# Changing a minibinder against a RadC-like JAB domain protein

We start with a helical minibinder of 92 residues that has no clear resting place on its target, a RadC-like JAB domain-containing protein from Butyrivibrio sp. ob235. Every structure here is computed, and every statement about binding is inferred from those structures, with nothing measured.

Target sequence: MRSDSGYDSQLDDIVPVENRITEAVIDNLAKPIFVTIQDDSISEYIYSYCKHLLKYSMERHESKEVAYAINLNTLDFVGAVFGTSRTVDIEELISKMDGSEYIFIVLHNHPSNSTFSPKDLNTFFEAINISVLVVIGNSGAIHVIEKTKPVSEENYLLIKKILINYRKALCDFDEAISGLQEFGVIYSSF

Starting binder: MREEVERLLEELEENDAFREYLSPEAIREAREEFESASDDEERLSFFIRRLAGLLDDAVREAFRRFGGFGADIFVFQESFKAKRALKELEAQ

Predicted complex (target, then binder):
Amino acid sequence: MRSDSGYDSQLDDIVPVENRITEAVIDNLAKPIFVTIQDDSISEYIYSYCKHLLKYSMERHESKEVAYAINLNTLDFVGAVFGTSRTVDIEELISKMDGSEYIFIVLHNHPSNSTFSPKDLNTFFEAINISVLVVIGNSGAIHVIEKTKPVSEENYLLIKKILINYRKALCDFDEAISGLQEFGVIYSSF
Amino acid sequence: MREEVERLLEELEENDAFREYLSPEAIREAREEFESASDDEERLSFFIRRLAGLLDDAVREAFRRFGGFGADIFVFQESFKAKRALKELEAQ
């Protein structure tokens, strides 16, 4: 049998063992606090989905990225998309959201346990439907960003400048998030 | 209120997703307990807590088995909505 030691894209899309989700992470997952969600029972409900997402990724998606969307007004689960070890296309979920409503929360996991990527933040601020974005690290770190109000066109242009700098590595995450919080955006980590 | 509690119990009895995660005997026993409560407000309040417990059991079993993506999510969603409704009735 000829060796396949050359490039093989299937083998490159693997979550390293140290970044795989474990039952212990799920069992001990911290409960996030959502500043814009005043009803604790809704927060508990979202927390249940955070755990379910990690369990689904662990058991059925090789600990790779998965994203869920939930309507915070109706409490309906809207849909899921399944990504790679490094990315998930949250924009696919946008087509399942009512385009006029500012009431959706999106959850997704990161094998690297990292906070929001430039792409995550860009999608969050471009989407009029999404009010809360959550990333759950495969090791249990939780990062939450929330809009307190819809983003005006004027503010979006200023936000976009910050996002471009972050994408180009002209600032780090902490600098980007500090700037973004001036536009009615709340970042929390757990 | 007895009518709203019965509506939620009927949802538990008639919904295939709940029947997948709870034994028919547990559901039948819940119906018998509901009927024995009649219009007694104290017994109905106790039954509300028991019904919330059955919804929790269904969620726990759905999470444990992790059988089908859509069915698991449906049980989470419907159990949460039912539990919110039960808590509102209990607060009366």

Each variant makes one change to the best design so far and is compared with it.

## Gln77 to Glu

We begin in the binder's fifth helix, changing Gln77 to Glu. With the starting position uncertain, the glutamine has no contacts we can trust. The variant's predicted grip on the target loosens. It remains unplaced, so we cannot say what the negative charge meets, and we keep the starting design.

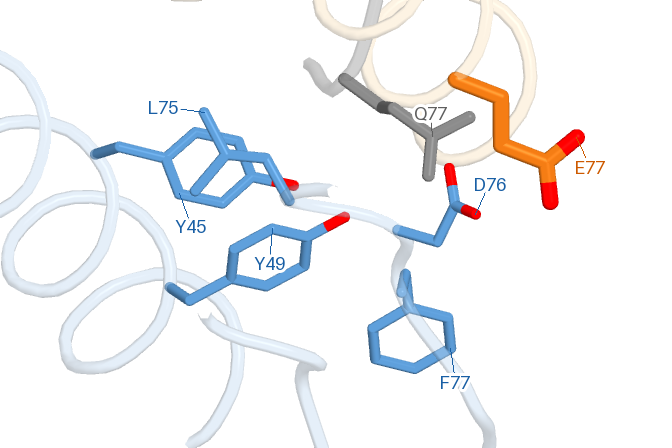
Binder Gln77 to Glu near target Tyr45, Tyr49, Leu75, Asp76 and Phe77, with the old side chain gray, the new one orange and target residues blue. Here and below, any dashes link polar atoms that lie close in one sampled model; the discussion ignores those that don't recur across predictions.

## Gln77 to Leu

Now the same binder residue, Gln77, changes to Leu, which is hydrophobic. Following this change, the binder is predicted to bind more weakly. Again no dependable arrangement emerges to explain why, and the glutamine stays.

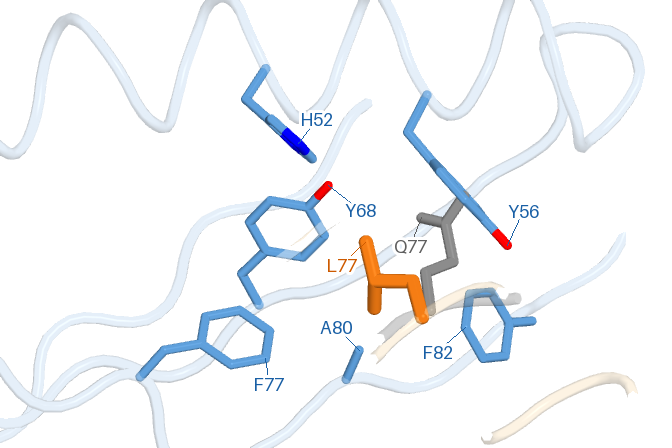
Binder Gln77 to Leu, with the old binder laid onto the new pose, near target His52, Tyr56, Tyr68 and Phe77.

## Phe80 to Tyr

One turn along, changing binder Phe80 to Tyr adds a hydroxyl to a ring whose partners are unknown. The calculation suggests poorer binding. The model still cannot position the binder reliably, so the cause is open. We keep phenylalanine.

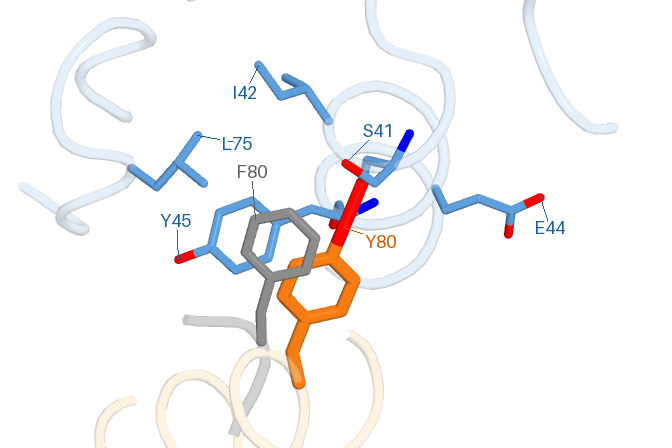
Binder Phe80 to Tyr near target Ser41, Ile42, Glu44, Tyr45 and Leu75.

## Ile73 to Arg

In the same helix, binder Ile73, also without established contacts, changes to Arg. According to the prediction, this makes the binder worse at holding the target. A long, charged side chain may suit the spot poorly, but the placement is too uncertain to tell. Isoleucine stays.

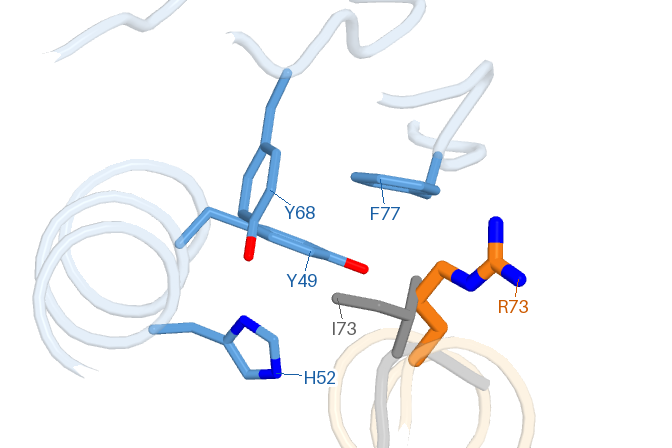
Binder Ile73 to Arg near target Tyr49, His52, Tyr68 and Phe77.

## Arg65 to Glu

Changing Arg65 to Glu reverses a charge in the binder's fourth helix, where we know of no partner. The modelled grip neither tightens nor loosens appreciably. The binder is still unsettled, and we stay with the starting design.

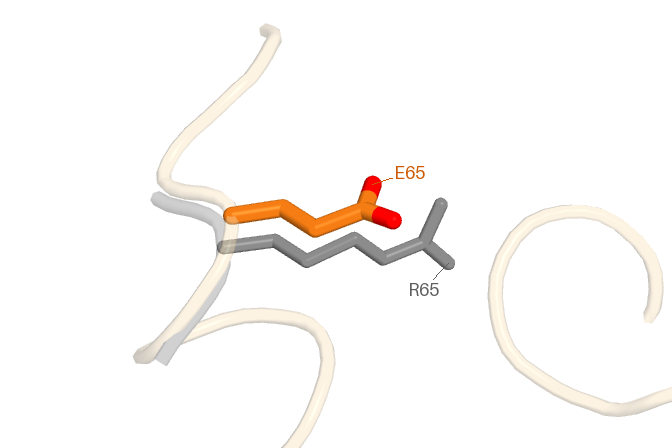
Binder Arg65 to Glu, with no target residue close enough to draw.

## Phe76 to Ile

Back in the fifth helix, we change binder Phe76 to Ile. The ring has no reliable contacts to describe. Following this change, the binder is predicted to bind far more strongly, and this becomes the best design so far.

We now have a well-defined complex, with Ile76 nestled against Tyr45, Tyr49 and His52 on a target helix. The likely reason is shape: a compact, branched side chain may fit among those rings where phenylalanine is too bulky, letting the binder's helix settle.

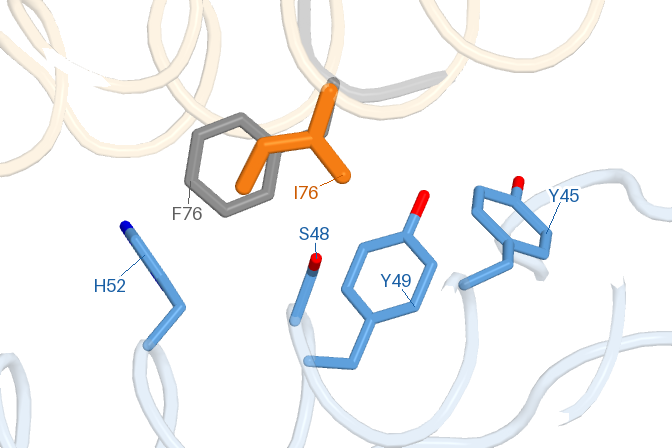
Binder Phe76 to Ile near target Tyr45, Ser48, Tyr49 and His52.

## Ser79 to Arg

Next, Ser79 changes to Arg. This serine, in the binder's fifth helix, makes no consistent contact with the target. The calculation suggests much poorer binding, and the binder loses its defined position. The contacts do not explain that, but they show that a residue with no partner is not always free to change. We keep serine.

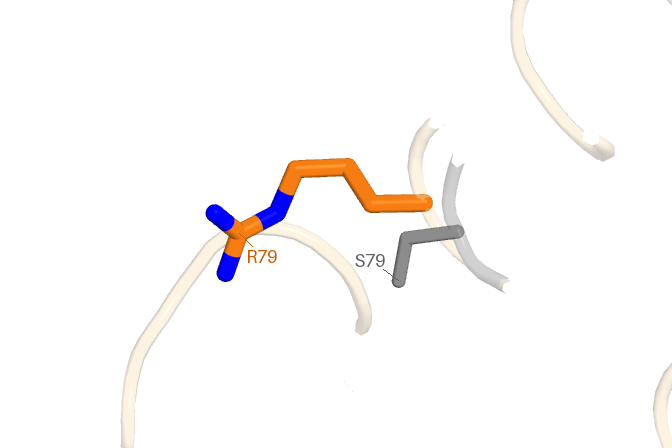
Binder Ser79 to Arg, with no target residue close enough to draw.

## Ile73 to Ser

Here we change binder Ile73 to Ser. The isoleucine lies against target Tyr49, His52 and Phe77. According to the prediction, the binder becomes far worse at holding the target, and its placement turns uncertain. Serine is small and polar, and probably leaves that aromatic patch uncovered. Together with the arginine result, this suggests a need for hydrophobic bulk, so Ile73 stays.

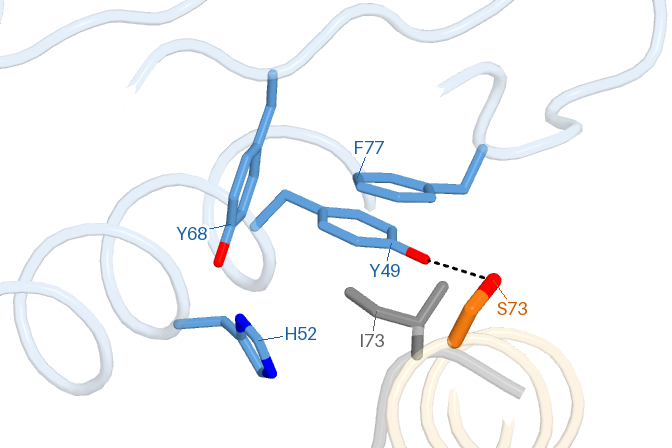
Binder Ile73 to Ser near target Tyr49, His52, Tyr68 and Phe77.

## Gln77 to Gly

Binder Gln77, which we can now see hydrogen bonding to the backbone of target Phe77, changes to Gly. The predicted grip loosens sharply, and no trustworthy complex remains. Glycine has no side chain to make that bond, and may also destabilize the helix. Leucine cannot make the bond either, which fits the earlier result. We keep glutamine.

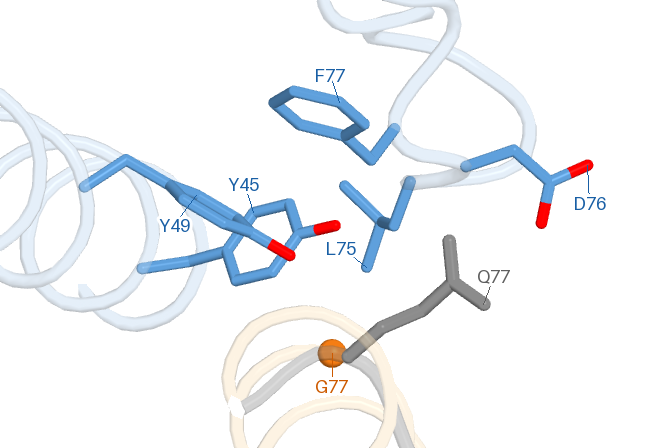
Binder Gln77 to Gly near target Tyr45, Tyr49, Leu75, Asp76 and Phe77.

## Phe66 to Tyr

In the loop between the binder's fourth and fifth helices, we change Phe66 to Tyr. The phenylalanine rests against target His52, Lys55, Tyr56, Glu59 and Arg60. Following this change, predicted binding is about as strong as before. Tyrosine keeps only the contacts with Tyr56 and Arg60, so the others may add little with a ring here. The change is not carried forward.

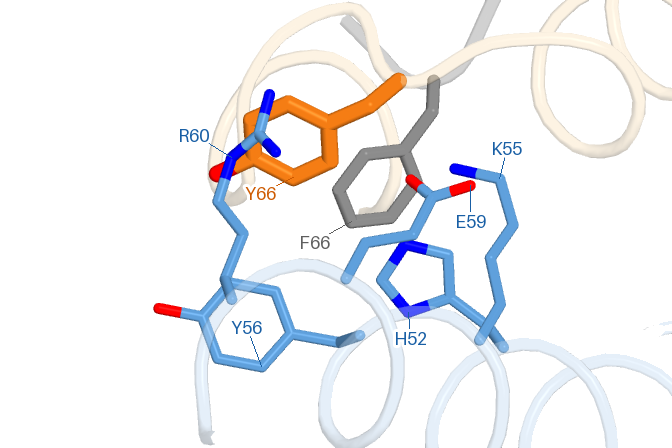
Binder Phe66 to Tyr near target His52, Lys55, Tyr56, Glu59 and Arg60.

## Phe69 to His

Early in the binder's fifth helix, Phe69 changes to His. The phenylalanine sits among target His52, Tyr56, Tyr68, Phe77 and Ala80, bridging helix, strand and loop. The calculation suggests much poorer binding, with the binder no longer clearly placed. Histidine's smaller, more polar ring is probably a poor match for this largely aromatic pocket. Phe69 stays.

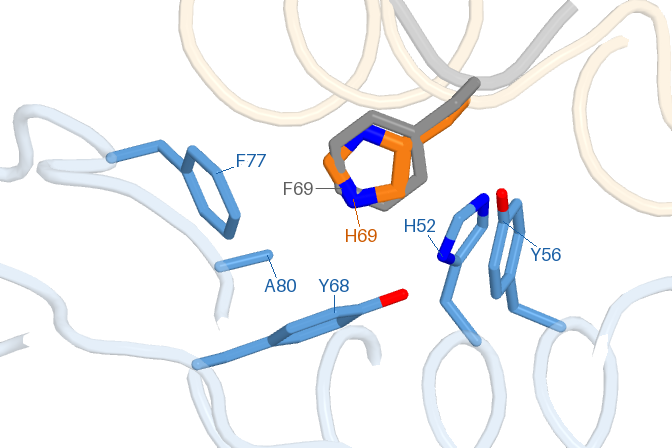
Binder Phe69 to His near target His52, Tyr56, Tyr68, Phe77 and Ala80.

## Phe66 to Leu

We return to the binder's loop and change Phe66 to Leu, replacing the ring that lies along the target helix from His52 to Arg60. According to the prediction, this makes the binder better at holding the target, and we carry it forward.

Leucine keeps all of the ring's partners, and its backbone gains a hydrogen bond to target Arg60. Binder Phe69 also reaches target Phe82. A smaller hydrophobic side chain may let this region seat more snugly than either aromatic ring allows.

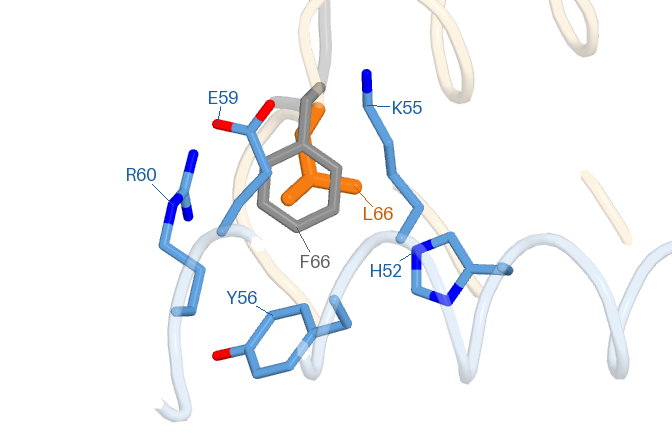
Binder Phe66 to Leu near target His52, Lys55, Tyr56, Glu59 and Arg60.

## Phe80 to Gly

Changing binder Phe80 to Gly removes a ring that covers target Ser41, Ile42, Tyr45 and Leu75. The modelled grip loosens greatly, so we keep phenylalanine.

Glycine only grazes Tyr45 and Leu75, and binder Arg84 loses its hydrogen bond to target Ser41. New contacts appear: binder Gln77 meets target Asp76, Arg84 meets target Ile42, and binder Lys87 forms a salt bridge with target Asp39. They apparently cannot replace the lost hydrophobic packing.

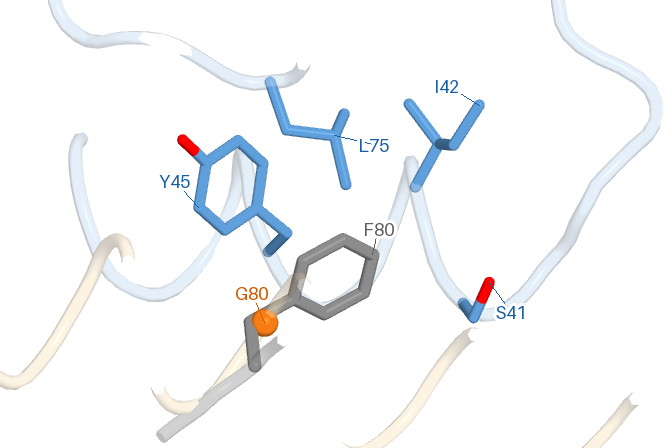
Binder Phe80 to Gly near target Ser41, Ile42, Tyr45 and Leu75.

## Phe63 to Met

In the binder's fourth helix, Phe63 changes to Met. The ring leans on target Ser48, Lys51 and His52. Following this change, the binder is predicted to bind more strongly, making this the best design so far.

Methionine has the same partners, while binder Leu66 loses its backbone bond to target Arg60, so the contacts alone do not explain the gain. Perhaps a flexible chain follows this surface better than a rigid ring.

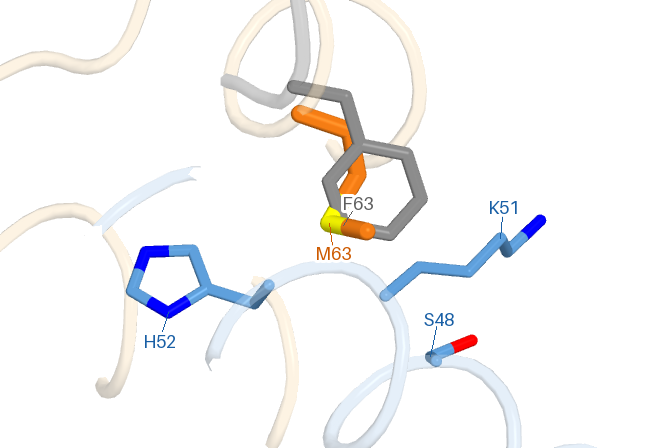
Binder Phe63 to Met near target Ser48, Lys51 and His52.

## Arg84 to His

Farther along the fifth helix, we change binder Arg84 to His. The arginine forms a salt bridge with target Asp39, hydrogen bonds to Ser41 and touches Leu75. The calculation suggests poorer binding. Histidine just brushes Asp39 and Ser41, probably lacking both the reach and the steady positive charge. Arginine stays.

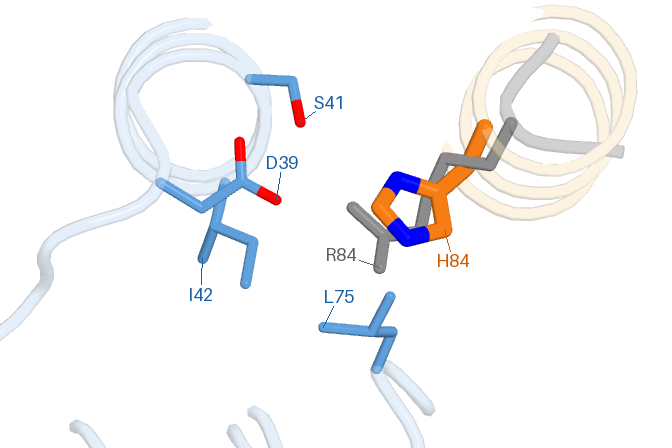
Binder Arg84 to His near target Asp39, Ser41, Ile42 and Leu75.

## Gln77 to Glu, revisited

We change binder Gln77 to Glu again, now in a design where it hydrogen bonds to the backbone of target Phe77. According to the prediction, the binder becomes far worse at holding the target, and its position is no longer dependable. Glutamine's amide can donate a hydrogen bond, whereas charged glutamate cannot. Repulsion from nearby target Asp76 may contribute too. We keep glutamine.

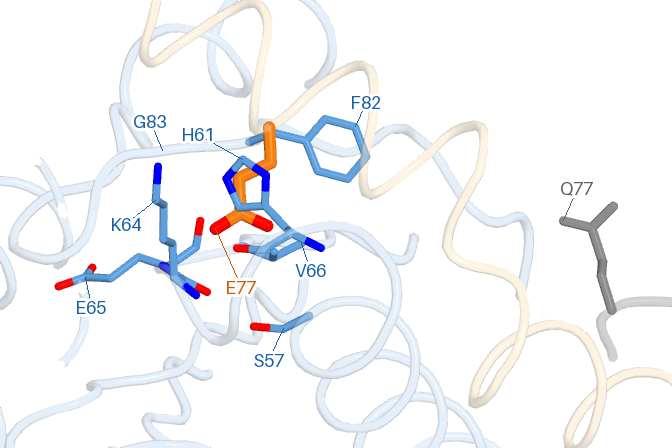
Binder Gln77 to Glu, with the variant laid onto the earlier design's pose, near target Ser57, His61, Lys64, Glu65 and Phe82.

## Phe80 to Gly, revisited

With Met63 in the binder, we again change Phe80 to Gly, taking the ring away from target Ser41, Ile42, Tyr45 and Leu75. The predicted grip loosens, and Phe80 stays.

Glycine again only skims Tyr45 and Leu75. Binder Arg84 gives up target Asp39 and Ser41 and bonds to the backbone of target Asn73. In the binder's loop, the backbone bond to target Arg60 passes from Gly67 to Leu66. The ring probably both fills space and helps keep Arg84 aligned.

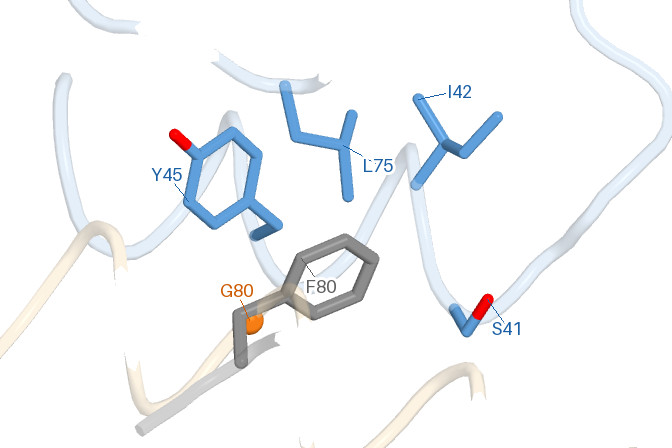
Binder Phe80 to Gly near target Ser41, Ile42, Tyr45 and Leu75.

## The resulting design

The best design overall carries Phe76 to Ile, Phe66 to Leu and Phe63 to Met. It has a confidently modelled interface and is predicted to bind far better than the start.

Final binder: MREEVERLLEELEENDAFREYLSPEAIREAREEFESASDDEERLSFFIRRLAGLLDDAVREAMRRLGGFGADIFVIQESFKAKRALKELEAQ

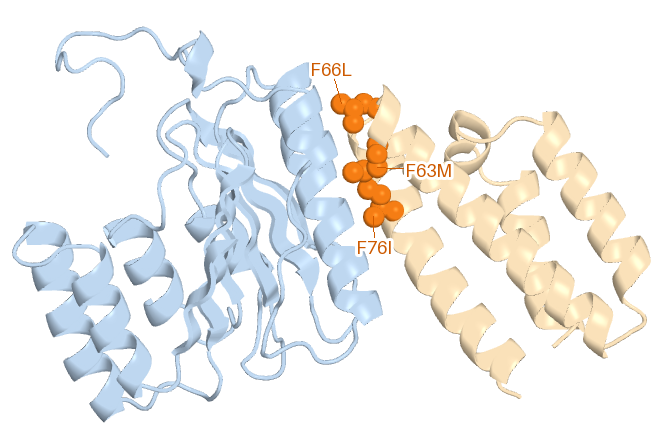
The whole final complex, with the target pale blue, the binder pale orange and the side chains that differ from the start as orange spheres.

## What this target wants

The predictions favor a hydrophobic helix face laid across the target's aromatic surface. On the binder, they favor phenylalanine at 69, in the pocket by target Tyr56 and Tyr68, and at 80, over target Ile42 and Leu75. Between them, isoleucines at 73 and 76 share target Tyr49 and His52. At binder positions 63, 66 and 76, smaller or more flexible hydrophobic side chains are favored over phenylalanine.

Among polar contacts, the predictions favor binder Gln77 against the target backbone and Arg84 reaching target Asp39 and Ser41. The model also pairs binder Asp72 with target His52, Lys81 with target Asp76, and the backbones of Arg64 and Gly67 with target Lys55 and Arg60, though no variant tests these.

In the binder, the predictions argue against histidine at 69 or 84, serine or arginine at 73, glutamate, leucine or glycine at 77, arginine at 79, and glycine or tyrosine at 80.